# Side-chain swaps in a minibinder against a bacterial CoA-binding domain protein

The target was a bacterial CoA-binding domain protein, possibly one domain of a longer chain. Its site combined helical surfaces, rich in small and nonpolar side chains, with loops whose backbone was open to hydrogen bonding.

Target sequence: MFGAIGRRLDDEEMRRILAQCKAIAIVGLSPRAERDSNMVARYLQGAGYQIIPINPAEESILGQRCYPDLLSVPQHIDIVDVFRRPDAVGPIASQAVACGAGALWLQLGVSNQPAEDQARAAGLAVISDSCIKVEHMRLLGRANDALL

Starting minibinder, 93 residues: DEEEERFRELRRPPEFLLPEVRAYWRRRFRKLEREFEEGIREYERRLEEAEGDEEESEALLAQLEFYLEARRLSRENRRRYLRLFREIEEEER

Modelled complex:
Amino acid sequence: MFGAIGRRLDDEEMRRILAQCKAIAIVGLSPRAERDSNMVARYLQGAGYQIIPINPAEESILGQRCYPDLLSVPQHIDIVDVFRRPDAVGPIASQAVACGAGALWLQLGVSNQPAEDQARAAGLAVISDSCIKVEHMRLLGRANDALL
Amino acid sequence: DEEEERFRELRRPPEFLLPEVRAYWRRRFRKLEREFEEGIREYERRLEEAEGDEEESEALLAQLEFYLEARRLSRENRRRYLRLFREIEEEER
């Protein structure tokens, strides 16, 4: 099942990833409500996903225990959602592969072609420079907005 | 060693008290190890076949190094989890 390797995911593939997902680790999730990462996390939580904050400076965000890195998370991660500078993506991709995540999702303004290529070659679905909230609203529907 | 202490300070997830959860993670670590070994073998083979093609060899080597790092991280993670699981199992006795 390597059809997504080396090419951009189409809407059907992306929809399947979001529909089958249960747990999303959010790297760079801020506790500040006005930050994009917090707004996106609130949306995803309202949509029924388990949010796993990856933030070394906080104990909890949005009622969820924080972990300092992906490898510290004591459960399976379906999507690694990244709000970090592009130069941080390489180590994050390595960790996502090492923990057996299914997808690497790089938010708006976040891309790193070498790391994306390496993660894809290792079997991960990779989305970049894209907002997971916007794509979820577009592909899976809008009933979830009422919870925020 | 600071990272190891931070992992222990995150407190035990309550699901690790369930033996079937610990068994799931043991199986998962074995699966990941197999997948990394397969990827490493595949890229070692491709690297041998690309002998003489400097550009292709460089790209293949970069991916092999990526797999080796992923396996290293996975093994470190497995060691932490297995130690925690043994501590829990000793306390149950």
């Amino acid at each position: 099942m390597f059809g997504a390797i080396g090419r951009r995911l189409d809407d059907e593939e992306m929809r399947r990833i979001l529909a089958q997902c249960k747990a999303i680790a959010i790297v760079g999730l801020s506790p500040r409500a006005e930050r994009d990462s917090n707004m996106v996390a609130r949306y995803l939580q309202g949509a029924g996903y388990q949010i796993i904050p990856i933030n070394p400076a906080e104990e909890s965000i949005l009622g969820q225990r924080c972990y300092p890195d992906l490898l510290s998370v004591p459960q399976h991660i379906d999507i690694v959602d990244v709000f970090r500078r592009p130069d941080a993506v390489g180590p994050i991709a390595s960790q996502a592969v090492a923990c057996g995540a299914g997808a690497l999702w790089l938010q708006l303004g976040v891309s790193n072609q070498p790391a994306e290529d390496q993660a894809r070659a290792a079997g991960l679905a990779v989305i970049s420079d894209s907002c997971i909230k916007v794509e979820h609203m577009r592909l899976l529907g809008r009933a979830n907005d009422a919870l925020l | 060693d600071e990272e190891e202490e931070r992992f222990r300070e995150l407190r035990r997830p309550p699901e690790f008290l369930l033996p079937e959860v610990r068994a799931y993670w043991r199986r998962r670590f074995r699966k990941l190890e197999r997948e990394f070994e397969e990827g490493i073998r595949e890229y070692e083979r491709r690297l041998e076949e690309a002998e003489g093609d400097e550009e292709e060899s460089e790209a293949l080597l970069a991916q092999l190094e990526f797999y080796l790092e992923a396996r290293r991280l996975s093994r470190e993670n497995r060691r932490r989890y297995l130690r925690l699981f043994r501590e829990i199992e000793e306390e149950e006795r």

The binder's third helix laid F66, A70 and L73 against the target helix spanning A93 to C99, joined by F36 from its second helix. Binder residues P13, F16, W25 and Y81 gathered around the target's loop residue P74.

All structures were computer models, and the effects on binding were predicted from them rather than measured. Every swap was made in the binder, and each mutant was compared with its parent, the best design up to that point.

## L10I and N77R

Following L10I and N77R, the complex was predicted to be far more stable. On helix 3, N77 had simply rested against target L71. Arginine kept that contact, reached target C99, and hydrogen-bonded to the backbone of target L71, V73, Q75 and C99. Its length and hydrogen-bond donors plausibly suited these carbonyls.

Nearby, binder R80 gained a salt bridge to target D69 and a hydrogen bond to S72, while I10 on helix 1 sat more snugly against target S72 than leucine had. The swaps' contributions could not be separated, and both were carried forward.

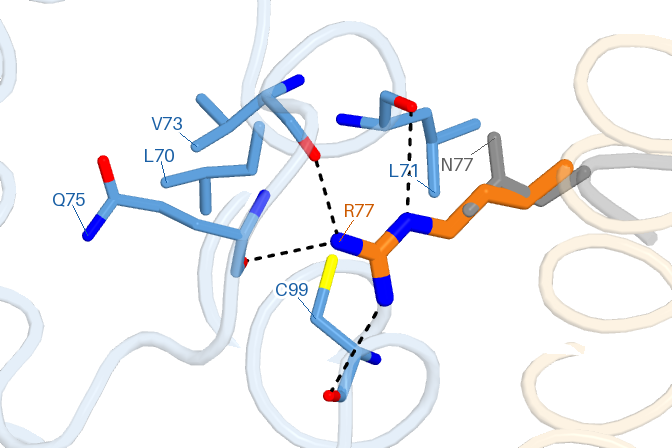
N77R beside target L71, V73, Q75 and C99, with the old side chain gray, the new one orange and target residues blue. In every panel, a dashed line is a polar contact in that particular model; only those that persist from model to model count as bonds in the text.

## E42Q and R77P

The change to E42Q and R77P loosened the binder's predicted hold. Position 42, on helix 2, had no lasting target contact in either form. Proline at 77 still touched target L71 but lost arginine's backbone hydrogen bonds, and it may also have strained helix 3. The parent was retained.

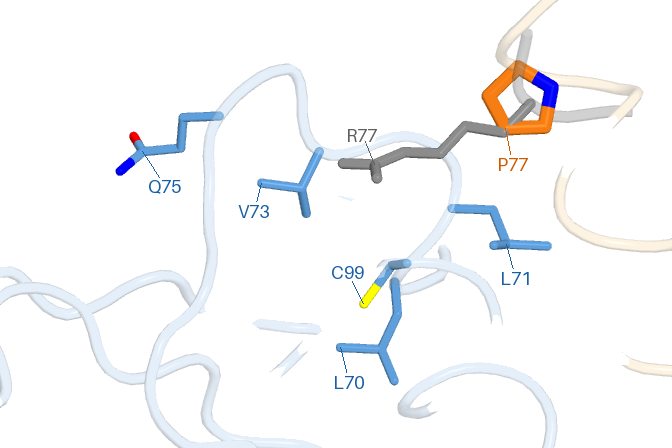
R77P with target L71, V73, Q75 and C99.

## F16Y and Y67M

If tested, the mutant with F16Y and Y67M was expected to come out about level with the parent. Tyrosine at loop position 16 stayed against target P74 and added a hydrogen bond to its backbone. Methionine on helix 3 preserved contact with target A122 but gave up a bond to the A121 backbone. Gain and loss may have cancelled, or both may have mattered little. Neither swap was kept.

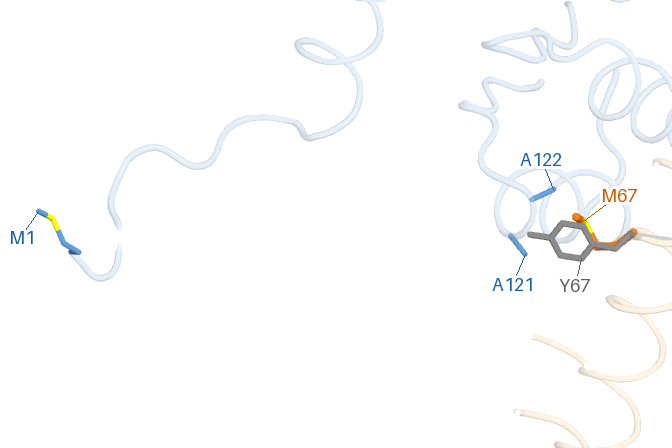
Binder swap Y67M near target A121 and A122.

## F36E and R77Y

With F36E and R77Y, the modelled complex was far less stable. F36 had covered target V97 and A98, a nonpolar patch poorly suited to a charge, and glutamate found no steady partner. Tyrosine at 77 lay against target L71 and C99 without arginine's backbone bonds. Either loss could have driven the decline, and the parent stood.

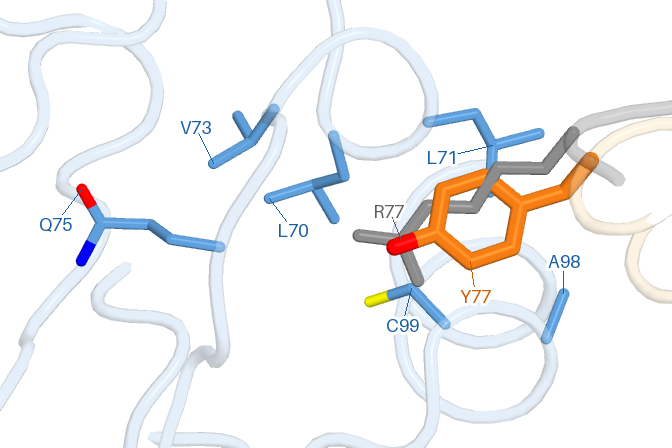
R77Y among target L71, V73, Q75, A98 and C99.

## E15P and F66L

Swapping in E15P and F66L made the computed hold much looser. Loop position 15 only grazed target P74 before and after. The F66 ring had spanned two target helices, touching A93, S94, V97, Q118 and A119, whereas leucine reached only V97 and Q118. The binder also shifted and shed contacts elsewhere, suggesting that the ring helped seat it, although the new proline could have contributed. Both swaps were dropped.

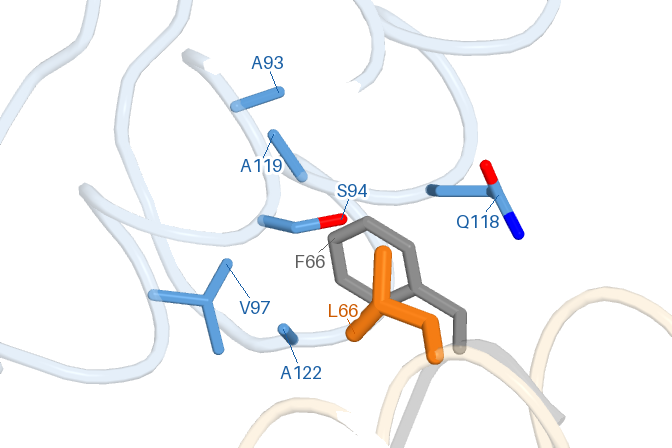
F66L facing target A93, S94, V97, Q118 and A119.

## L73I and R80E

The mutant carrying L73I and R80E was predicted to fall behind the parent. On helix 3, isoleucine retained contact with target S94, Q95 and A98 but missed L71. Glutamate at 80 lost the links to target D69 and S72, and its negative charge may have been repelled by D69. The parent was unchanged.

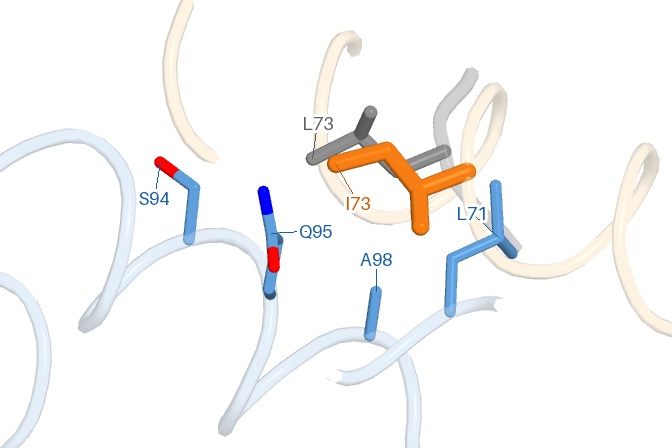
L73I with target L71, S94, Q95 and A98.

## Y67V and R77D

Following Y67V and R77D, the predicted stability of the complex fell sharply. Valine lost tyrosine's contacts with target A121 and A122. Aspartate at 77 touched target L71, but a short carboxylate cannot donate hydrogen bonds to backbone carbonyls, and arginine's network disappeared. The binder moved on the site, and the mutant was set aside.

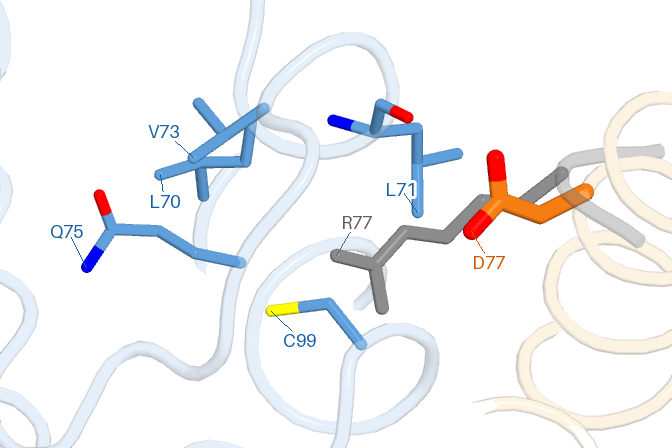
R77D beside target L71, V73, Q75 and C99.

## W25F and Y67L

The predicted effect of W25F and Y67L was a tighter hold. Phenylalanine on helix 2 kept tryptophan's contacts with target P74 and Q75 but not H76. Leucine at 67 lost the bond to target A121 and only brushed A122, while binder R80 released target D69 and S72. These losses did not explain the improvement, but they suggested that those contacts were dispensable. This mutant became the parent.

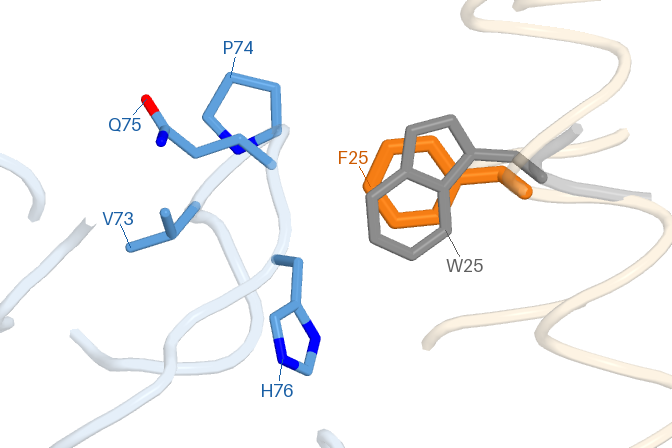
W25F next to target V73, P74, Q75 and H76.

## P13W and E35R

In a test, the mutant with P13W and E35R would be expected to trail the parent. Tryptophan met target P74 as proline had, and position 35 on helix 2 still made no steady contact. The contacts offered no clear cause, though proline's rigidity may have helped shape the binder's loop. Neither swap was adopted.

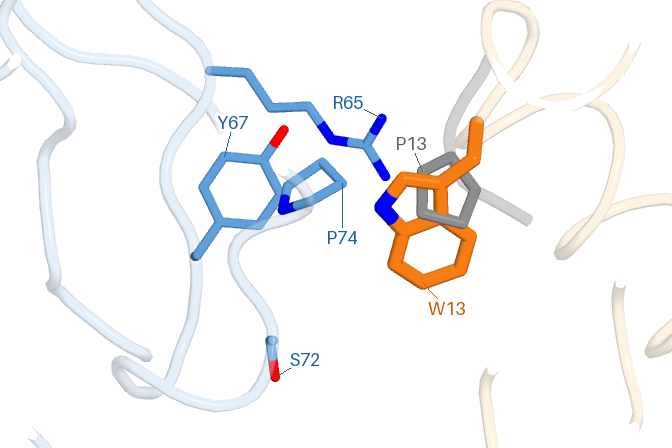
P13W near target R65, Y67, S72 and P74.

## F25Q and L32Q

After F25Q and L32Q, the complex was computed to be less stable. Glutamine at 32, on helix 2, replaced glancing contacts with hydrogen bonds to the backbone of target V97 and A98. However, position 25 left target P74 and Q75, and binder R28 lost its bond to target G100. The new polar contacts apparently did not repay these losses, so the parent remained.

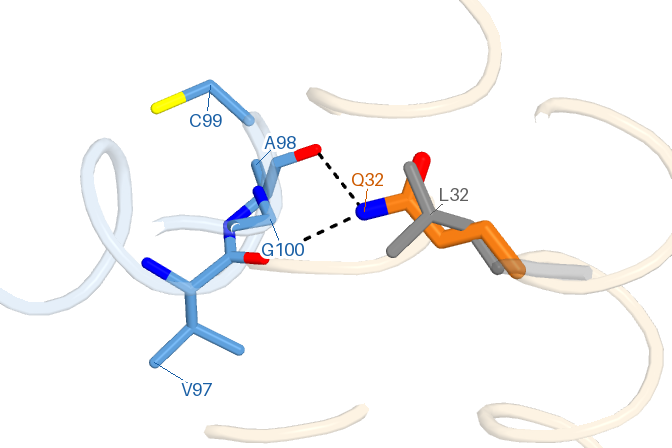
L32Q alongside target V97, A98, C99 and G100.

## F25W and Y81F

The F25W and Y81F swaps left the predicted hold about the same. The restored tryptophan covered target P74 and Q75 and bonded to the P74 backbone. Phenylalanine at 81, on helix 3, stayed against target P74 but lacked the hydroxyl to bond with the L71 and V73 backbone. Keeping rings at both positions may have been what counted, or opposing effects may have balanced. The parent was kept.

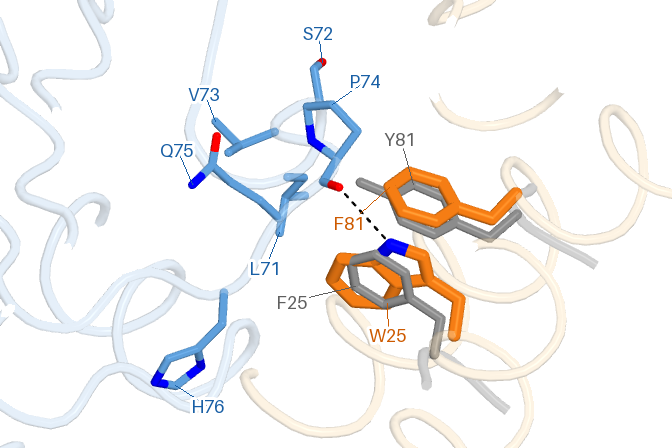
Y81F and F25W around target L71, V73, P74 and Q75.

## P13V and F16Y

The mutant with P13V and F16Y was expected to finish far behind the parent. Both loop positions lost their contact with target P74. Because tyrosine at 16 had been tolerated in an earlier background, valine or the combination was the likelier cause, perhaps through a change in loop shape. Both were discarded.

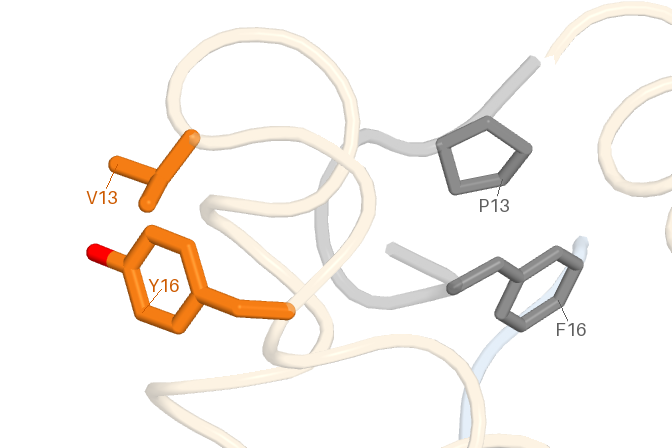
F16Y and P13V, with the old binder laid onto the new pose and no target residue near enough to draw.

## E15I and F36Q

Following E15I and F36Q, the modelled complex was much less stable. In this parent E15 lay against target P74, which isoleucine only skimmed. Glutamine at 36 scarcely reached target V97 and A98. Together with F36E, this suggested that the patch preferred a large nonpolar partner, though neither swap was tried alone. The parent stood.

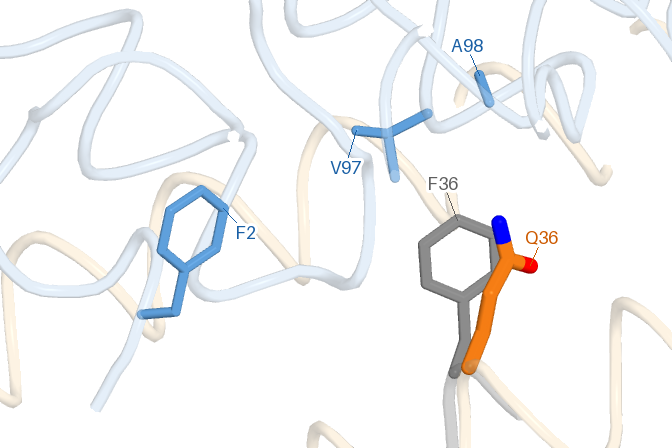
F36Q with target F2, V97 and A98.

## L73M and R77Y

Introducing L73M and R77Y greatly loosened the predicted hold. Methionine touched the same target residues as leucine. Tyrosine at 77 kept contact with target L71 and C99 and a backbone bond to V73, but lost the bond to L71. Binder Y81 also lost its bond to target V73. The stiff ring seemed a poor substitute for arginine, although methionine may have carried its own cost. Neither swap was retained.

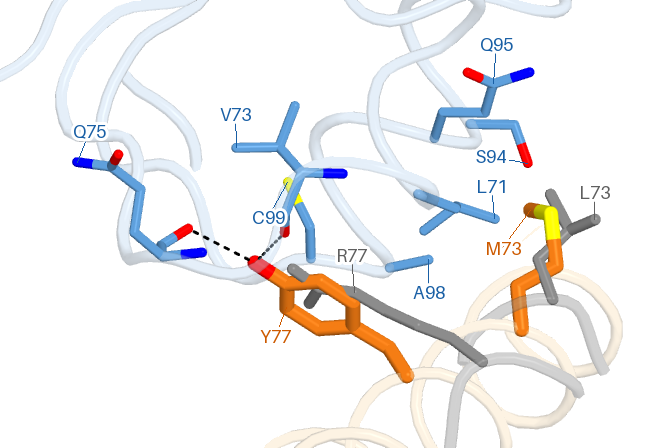
R77Y and L73M against target L71, V73, S94, Q95, A98 and C99.

## F66L and A70G

If tested, the mutant with F66L and A70G was expected to come out far behind the parent. It could not be placed reliably on the target, so its contacts were unknown. In the parent, F66 had covered target A93, S94, V97 and Q118, and A70 had touched V97. Shrinking both probably removed packing, and glycine may have weakened helix 3. The swaps were not carried forward.

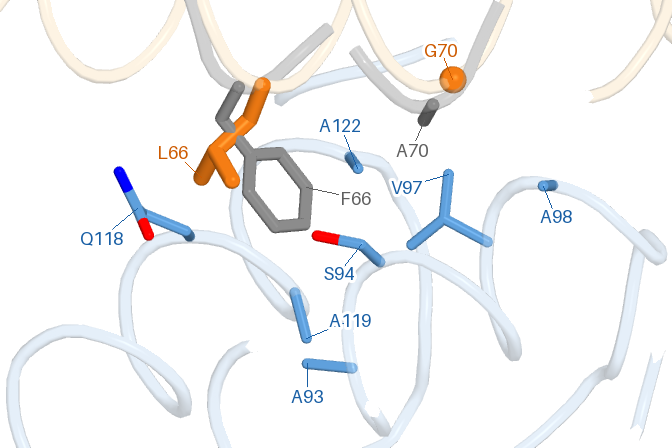
F66L and A70G, with the mutant laid onto the parent's pose near target A93, S94, V97 and Q118.

## The final design and what the target favored

The best design carried L10I, W25F, Y67L and N77R. It was predicted to bind far better than the starting design, through a confidently modelled interface.

Final sequence: DEEEERFREIRRPPEFLLPEVRAYFRRRFRKLEREFEEGIREYERRLEEAEGDEEESEALLAQLEFLLEARRLSRERRRRYLRLFREIEEEER

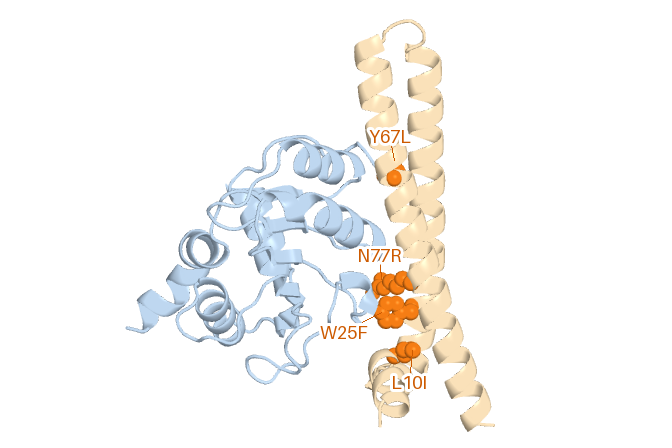
The final complex, with the target pale blue, the binder pale orange and side chains that differ from the start as orange spheres.

Because swaps came in pairs, the preferences of single positions remained inferences. Against the target's helices, the predictions favored nonpolar cover from the binder: phenylalanine at 36 over target V97 and A98, phenylalanine at 66 between target V97 and Q118, alanine at 70 and leucine at 73. Around target P74, they favored binder proline at 13 and aromatic rings at 16, 25 and 81. Between these patches, they favored arginine at binder position 77, donating hydrogen bonds to the backbone of target L71 and V73. Binder position 67 appeared to need no hydrogen bond.

The predictions went against mutants with polar replacements at binder positions 25 or 36, smaller side chains at 66 and 70, an acid at 80, or substitutes for P13 or R77. They generally favored keeping the rings and the arginine in place over trading them for hydrogen bonds elsewhere.